Designing a minibinder for a Deinococcus CopG family regulator

A glutamate stands among the nonpolar side chains of a target helix, within reach of polar and hydrophobic binder residues alike. It marks the site on this target, a CopG family transcriptional regulator from Deinococcus (possibly one domain of it). All structures here are computed, and each change in binding reflects how a prediction rates the interface, not a measurement.

Target: MTQVKFGRHLHEKPPFEINDLTFSGLPLSLAEERRLATSGEGETEADLMNAVLDALAEVLNARAQGRHVDAGWLTENLAPADVEGILDYLRTGTAS

Starting binder: SKEEKLKFHLEEFRYYLEKAKEAIEREDEEEAEEYLDKVSFAIILAILVMMQMLPEDERSEILREMRERRSEVRRELEELKRRLRQ

Predicted structure:
């Protein structure tokens, strides 16, 4: 019989790349989701996006296998579709 | 499709907002906070999809509406927290 287990490491996905940089596929923790959620408090789309990219850099740097990134680099290298895709890739399924 | 993704994120927004309200009614502060975080995350994902398909003026109006609804529930939660600490 399989024992019931919990933990976000059980849901780790393959590593992924942004350009030539590699990041682990460890899903967002609750603390990381809260950090990103707090960044969504901006009043304008621009304020929201700036805060989201700062938070995303922190999340990505916790997973970085090489150099770290910052919001400026992310602005230059990611389209909105890429940001949405990365966030969706890292969050766990809705059922949990 | 972008339309299906947007619909999904907007449905997540509505669902989690309702769950936060229900948690407040049960006076469960921690659960309400968790659902409000999920609401905020859904807003982020929705705006990222809207940037790919809607003009800025339409995105701004939808964002404002979503933020206003979230703020109403946040205020209810903060009031609950204040009462429970009295």
């Amino acid at each position: 019989m399989t024992q019931v287990k919990f933990g976000r490491h059980l849901h780790e996905k393959p590593p992924f790349e942004i350009n030539d940089l590699t990041f682990s596929g460890l899903p967002l923790s609750l603390a990381e989701e809260r950090r990103l959620a707090t960044s969504g408090e901006g009043e304008t789309e621009a304020d929201l996006m700036n805060a989201v990219l700062d938070a995303l850099a922190e999340v990505l740097n916790a997973r970085a296998q090489g150099r770290h990134v910052d919001a400026g680099w992310l602005t230059e290298n990611l389209a909105p579709a890429d940001v949405e895709g990365i966030l969706d890739y890292l969050r766990t399924g809705t059922a949990s | 499709s972008k339309e299906e993704k947007l619909k999904f994120h907007l449905e997540e927004f509505r669902y989690y907002l309702e769950k936060a309200k229900e948690a407040i009614e049960r006076e469960d502060e921690e659960e309400a906070e968790e659902y409000l975080d999920k609401v905020s995350f859904a807003i982020i994902l929705a705006i990222l999809v809207m940037m790919q398909m809607l003009p800025e003026d339409e995105r701004s109006e939808i964002l404002r509406e979503m933020r206003e609804r979230r703020s109403e529930v946040r205020r209810e939660l903060e009031e609950l927290k204040r009462r429970l600490r009295q």

The binder has three helices. Helix 2 lies along the target's Ala37, Gly40, Leu48, Met49, Val52 and Leu87. Helix 1 reaches that glutamate, Glu84, along with Arg91, while helix 3 meets the target's Gly42 to Glu45. Mutations are always in the binder, and each round is compared with the template, the best design so far.

1. What does E12K+I44M do? Result: computed binding falls sharply. Binder Glu12 forms a salt bridge with target Arg91, and binder Ile44 fits against target Gly40 and Val52. Lysine could repel the arginine, and methionine may suit the space less well, but the variant cannot be placed reliably enough to tell.

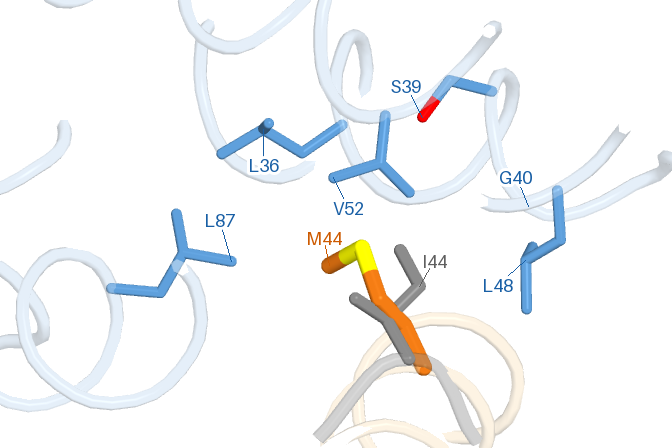
I44M near target Leu36, Gly40 and Val52, with the old side chain gray, the new one orange and target residues blue. Dashes in these pictures mark polar contacts in a single prediction; the text follows the consensus of the predictions, so the two can differ.

2. How does D37N+R67E fare? Result: computed binding goes far down. In helix 2, neutral Asn37 gives up the aspartate's salt bridge to target Arg34. In helix 3, Glu67 keeps a hydrogen bond to the target's Gly42 backbone but loses contact with Glu43. Putting a negative charge beside this acidic loop is plausibly costly.

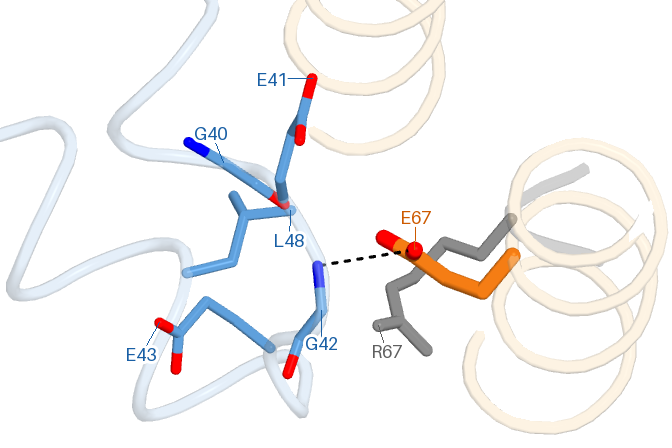
R67E beside target Glu41, Gly42 and Glu43.

3. What follows from H9F+R59Y? Result: a steep drop in computed binding. The template's His9 hydrogen-bonds to target Glu84, and its Arg59 pairs with target Glu45. Phenylalanine cannot make that hydrogen bond and tyrosine lacks the charge, though with no dependable placement for the variant, the cause is uncertain.

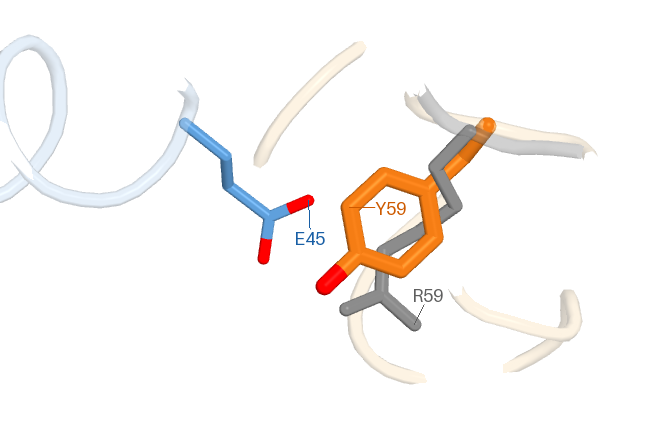
R59Y near target Glu45, with the variant laid onto the template's pose.

4. And I47Y+R59Y? Result: computed binding goes down. Binder Tyr47 keeps contact with target Leu48 but trades Glu45 for Met49, while Tyr59 forms no lasting contact. Both positions thus let go of target Glu45, which may explain the decline, although other contacts rearrange too.

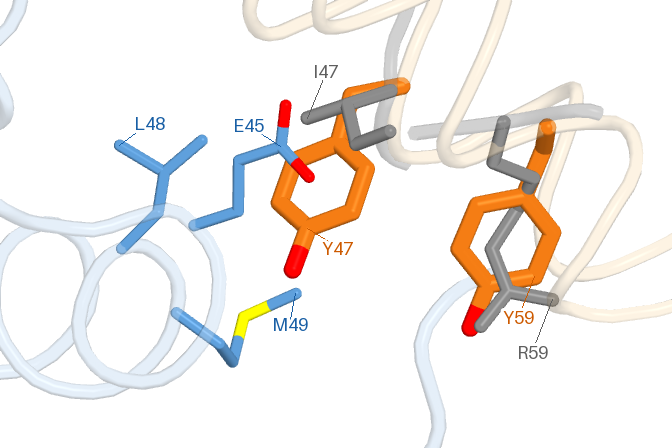
I47Y and R59Y with target Glu45, Leu48 and Met49.

5. What happens with F41I+L63F? Result: computed binding goes up, and this becomes the template. In helix 2, Phe41 touches target Leu28, Glu33, Leu36, Leu87 and Arg91, whereas the smaller Ile41 rests on Glu33 and Ala37. In helix 3, Leu63 meets target Thr44 and Glu45, whereas Phe63 spreads across Glu43, Thr44 and Leu48. The ring may cover that surface better, or isoleucine may relieve crowding; neither is tested alone.

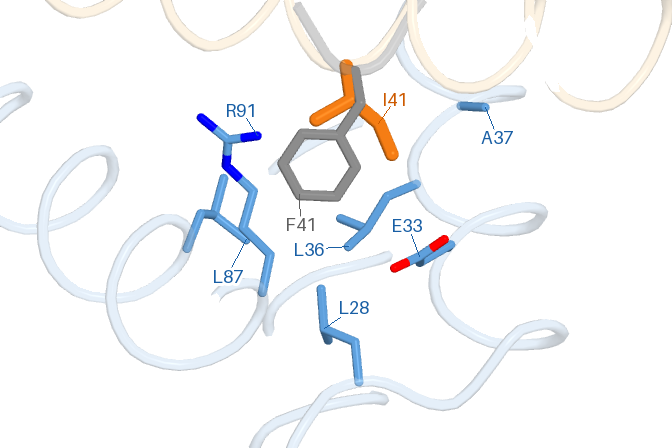
F41I among target Leu28, Glu33, Leu36, Ala37, Leu87 and Arg91.

6. Does L48M+R70N change anything? Result: computed binding holds about level, so the template stays. Binder Met48, in helix 2, touches the same target residues as the leucine: Met49, Pro80, Val83 and Glu84. This patch seems to accept either hydrophobic side chain. Binder Asn70 loses the arginine's contact with target Glu41 at no evident cost.

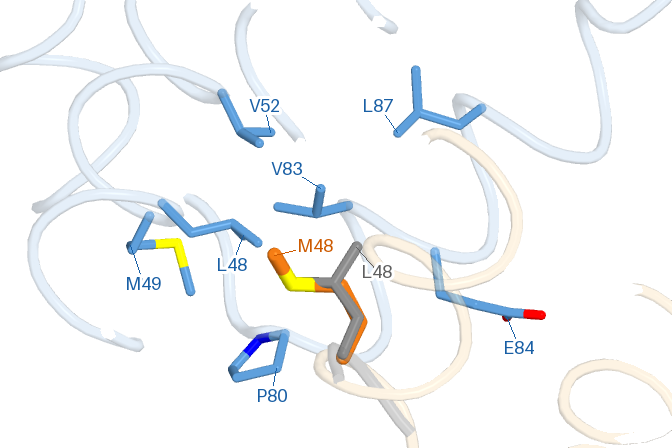
L48M against target Met49, Pro80, Val83 and Glu84.

7. What comes of L45A+Q52V? Result: computed binding drops a long way. The binder's Leu45 lies against target Glu84, Leu87 and Arg91, but alanine no longer reaches Leu87 and only grazes the others. Further along helix 2, Val52 retains little of the glutamine's contact with target Ala81. The shorter side chains probably leave this face underfilled.

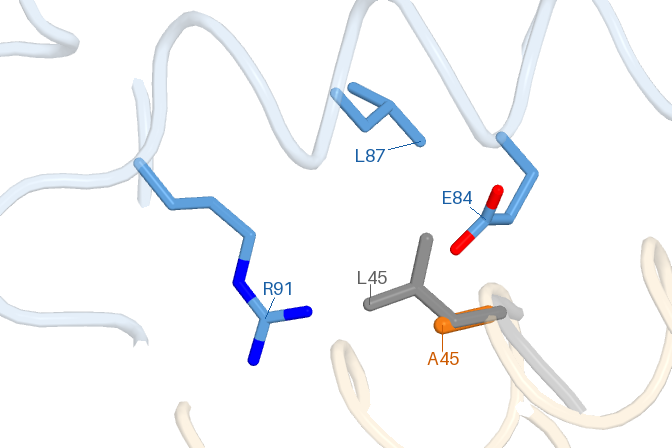
L45A opposite target Glu84, Leu87 and Arg91.

8. How about L45K+F63Q? Result: there is a large fall in computed binding. Binder Lys45 holds no contact, even with the opposite charge of target Glu84 available, and Gln63 abandons target Glu43, Thr44 and Leu48. The binder shifts, and its Glu12 parts from target Arg91. Polar side chains appear to be poor substitutes at one or both positions.

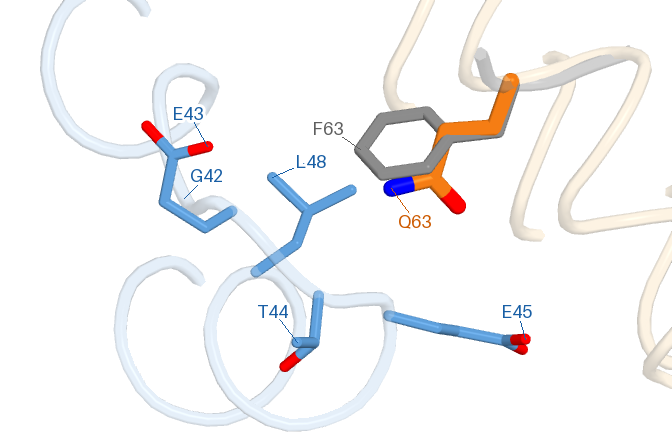
F63Q near target Glu43, Thr44 and Leu48.

9. What is the effect of S40N+L45F? Result: computed binding rises, and both mutations enter the template. Binder Ser40 simply rests on target Ala37; Asn40 also touches Gly40 and hydrogen-bonds to Glu41 and the Ala37 backbone. Binder Phe45 covers target Glu84, Leu87 and Arg91, as leucine does, but with a broader surface. Either could supply the gain. Meanwhile, binder Gln52 gains a hydrogen bond to target Glu84, and binder His9 and Glu12 lose their links to Glu84 and Arg91, which suggests those links are dispensable here.

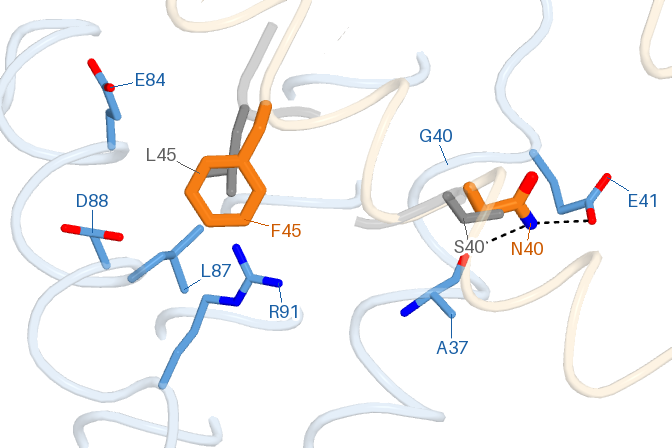
S40N and L45F with target Ala37, Gly40, Glu41, Glu84, Leu87 and Arg91.

10. What does R67A+E79A bring? Result: computed binding hardly moves. Binder Ala67 loses the arginine's hydrogen bond to the target's Glu43 backbone, and position 79 is out of contact throughout. Binder Arg70 now reaches target Glu41 and the Gly42 backbone, perhaps compensating. Set beside round 2, this suggests that removing Arg67 is easier than reversing its charge, though the templates and partner mutations differ.

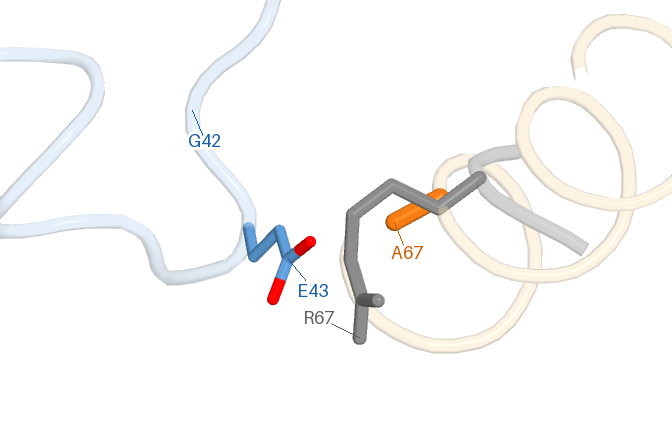
R67A beside target Gly42 and Glu43.

11. How does I44L+M51K compare? Result: down goes computed binding. Binder Ile44 nestles among target Leu36, Ser39, Gly40 and Val52, but leucine, branching farther from the backbone, keeps only Val52. Binder Lys51 preserves the methionine's contacts with target Glu45, Met49 and Pro80 and adds a salt bridge to Glu45. A poorer fit at 44, or a charge beside nonpolar residues at 51, may outweigh that bridge.

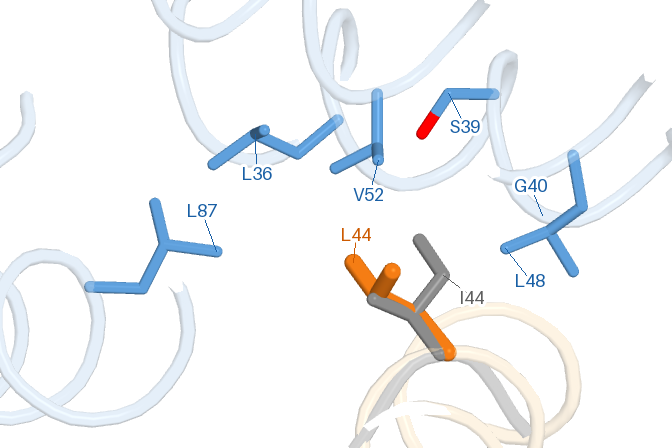
I44L among target Leu36, Ser39, Gly40 and Val52.

12. What about E65D+S71R? Result: computed binding is essentially unchanged. Neither of these helix 3 positions keeps contact with the target, before or after mutation.

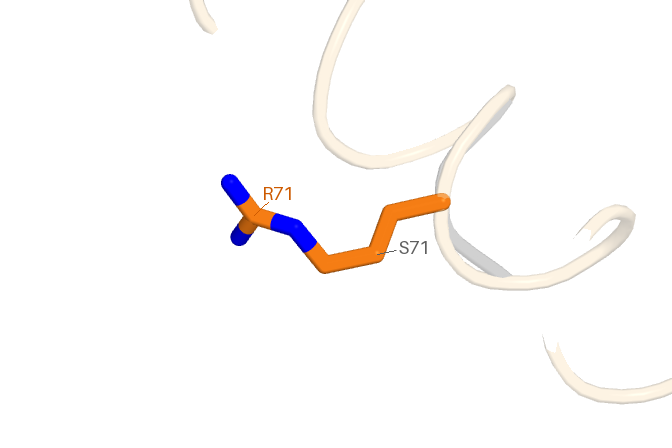
S71R, with no target residue close enough to draw.

13. What does R14E+S71R do? Result: computed binding stays much the same. Binder position 14, in helix 1, is off the interface with either charge. Binder Arg71 here forms a salt bridge with target Glu43, which serine does not, but such a peripheral pair may be too exposed to water to add much.

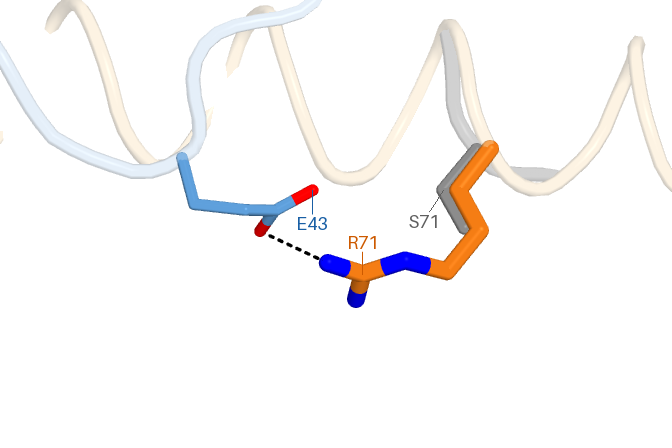
S71R with target Glu43.

14. Does Y15K+E33G make a difference? Result: no real change in computed binding. Binder positions 15 and 33, in helices 1 and 2, make no lasting target contact in either form. Glycine can destabilize a helix, however, which an interface prediction may miss.

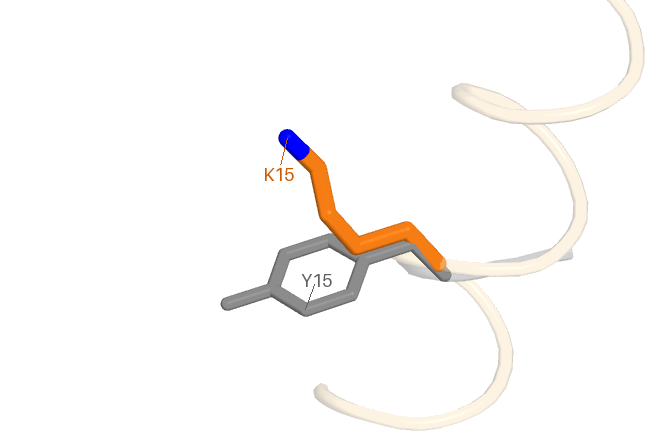
Y15K, with no target residue near enough to show.

15. What follows from K5N+L48G? Result: computed binding plunges. Binder Asn5 loses the lysine's salt bridge to target Glu84. Binder Gly48, lacking a side chain, gives up target Met49, Val83 and Glu84 and merely brushes Pro80. Since methionine is tolerated here, lost hydrophobic bulk is a likely cause, though the missing salt bridge may contribute.

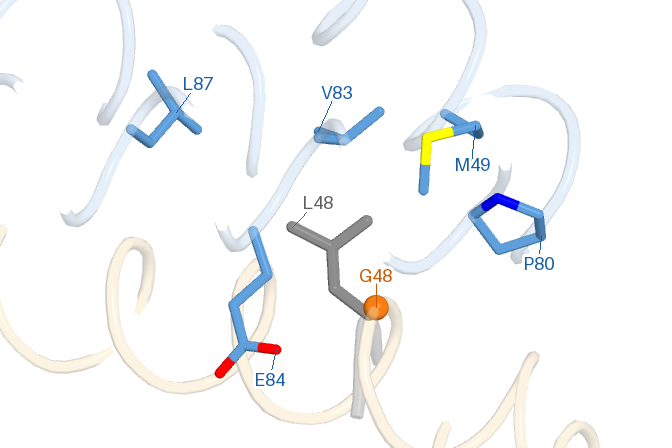
L48G opposite target Met49, Pro80, Val83 and Glu84.

16. How does R26A+S71R fare? Result: computed binding remains about where it was. Binder position 26, in helix 1, lies off the interface as arginine or alanine. Binder Arg71 again pairs with target Glu43, again without clear benefit.

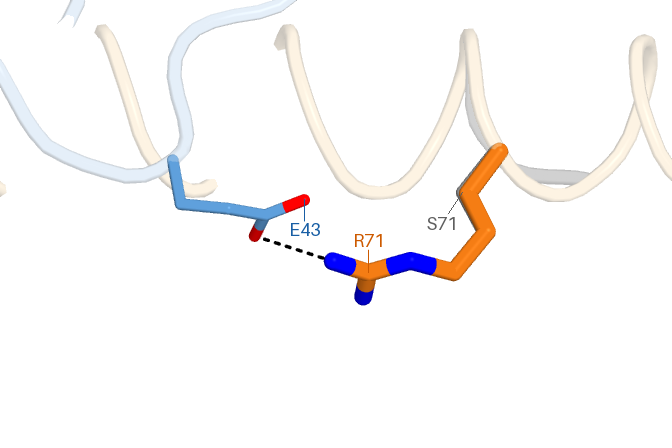
S71R beside target Glu43.

17. What happens with I43L+R70E? Result: computed binding declines. Binder position 43, in helix 2, exchanges a faint contact with target Leu48 for one with Gly40, and Glu70 loses the arginine's light touch on target Glu41. Binder Arg67 rearranges along the loop, and binder Asn40 loses its hydrogen bond to Glu41. As neutral asparagine is tolerated at 70 in round 6, repulsion from the acidic loop is plausible, but the change at 43 may matter too.

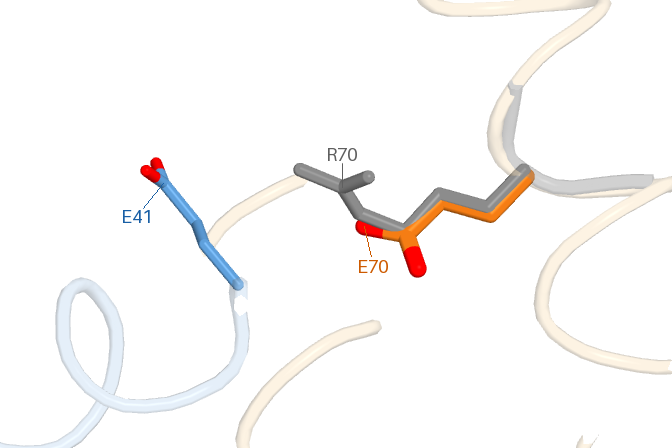
R70E near target Glu41.

The best design is the template from round 9, carrying S40N+F41I+L45F+L63F. Its computed binding is far above that of the start, and its interface is predicted with confidence.

Final binder: SKEEKLKFHLEEFRYYLEKAKEAIEREDEEEAEEYLDKVNIAIIFAILVMMQMLPEDERSEIFREMRERRSEVRRELEELKRRLRQ

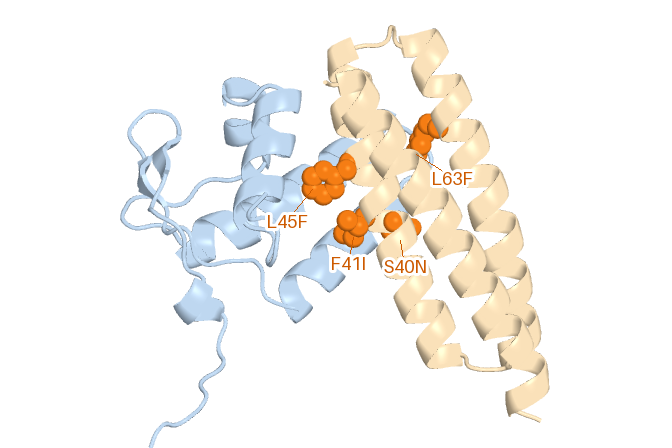
The final complex, with the target pale blue, the binder pale orange and side chains that differ from the start as orange spheres.

What does this target want? Because mutations come in pairs, preferences at single positions are inferences. The predictions favor a well-filled hydrophobic face on binder helix 2: isoleucine at 41 and 44 around target Leu36, phenylalanine at 45 over Leu87, and leucine or methionine at 48 against Met49 and Val83. Binder Ile47 and Met51 extend this face toward target Glu45, and Phe63 from helix 3 covers target Thr44 and Leu48.

Around it, they favor hydrogen-bond donors and positive charges facing the target's glutamates: binder Asn40 for Glu41, Arg59 for Glu45, and Lys5 and Gln52 for Glu84. They weigh against shrinking 45 or 48, putting polar side chains at 45 or 63, swapping out Ile44, and placing glutamate at 67 or 70 beside the acidic loop. An extra salt bridge at the edge, or a mutation away from the interface, brings no clear predicted gain.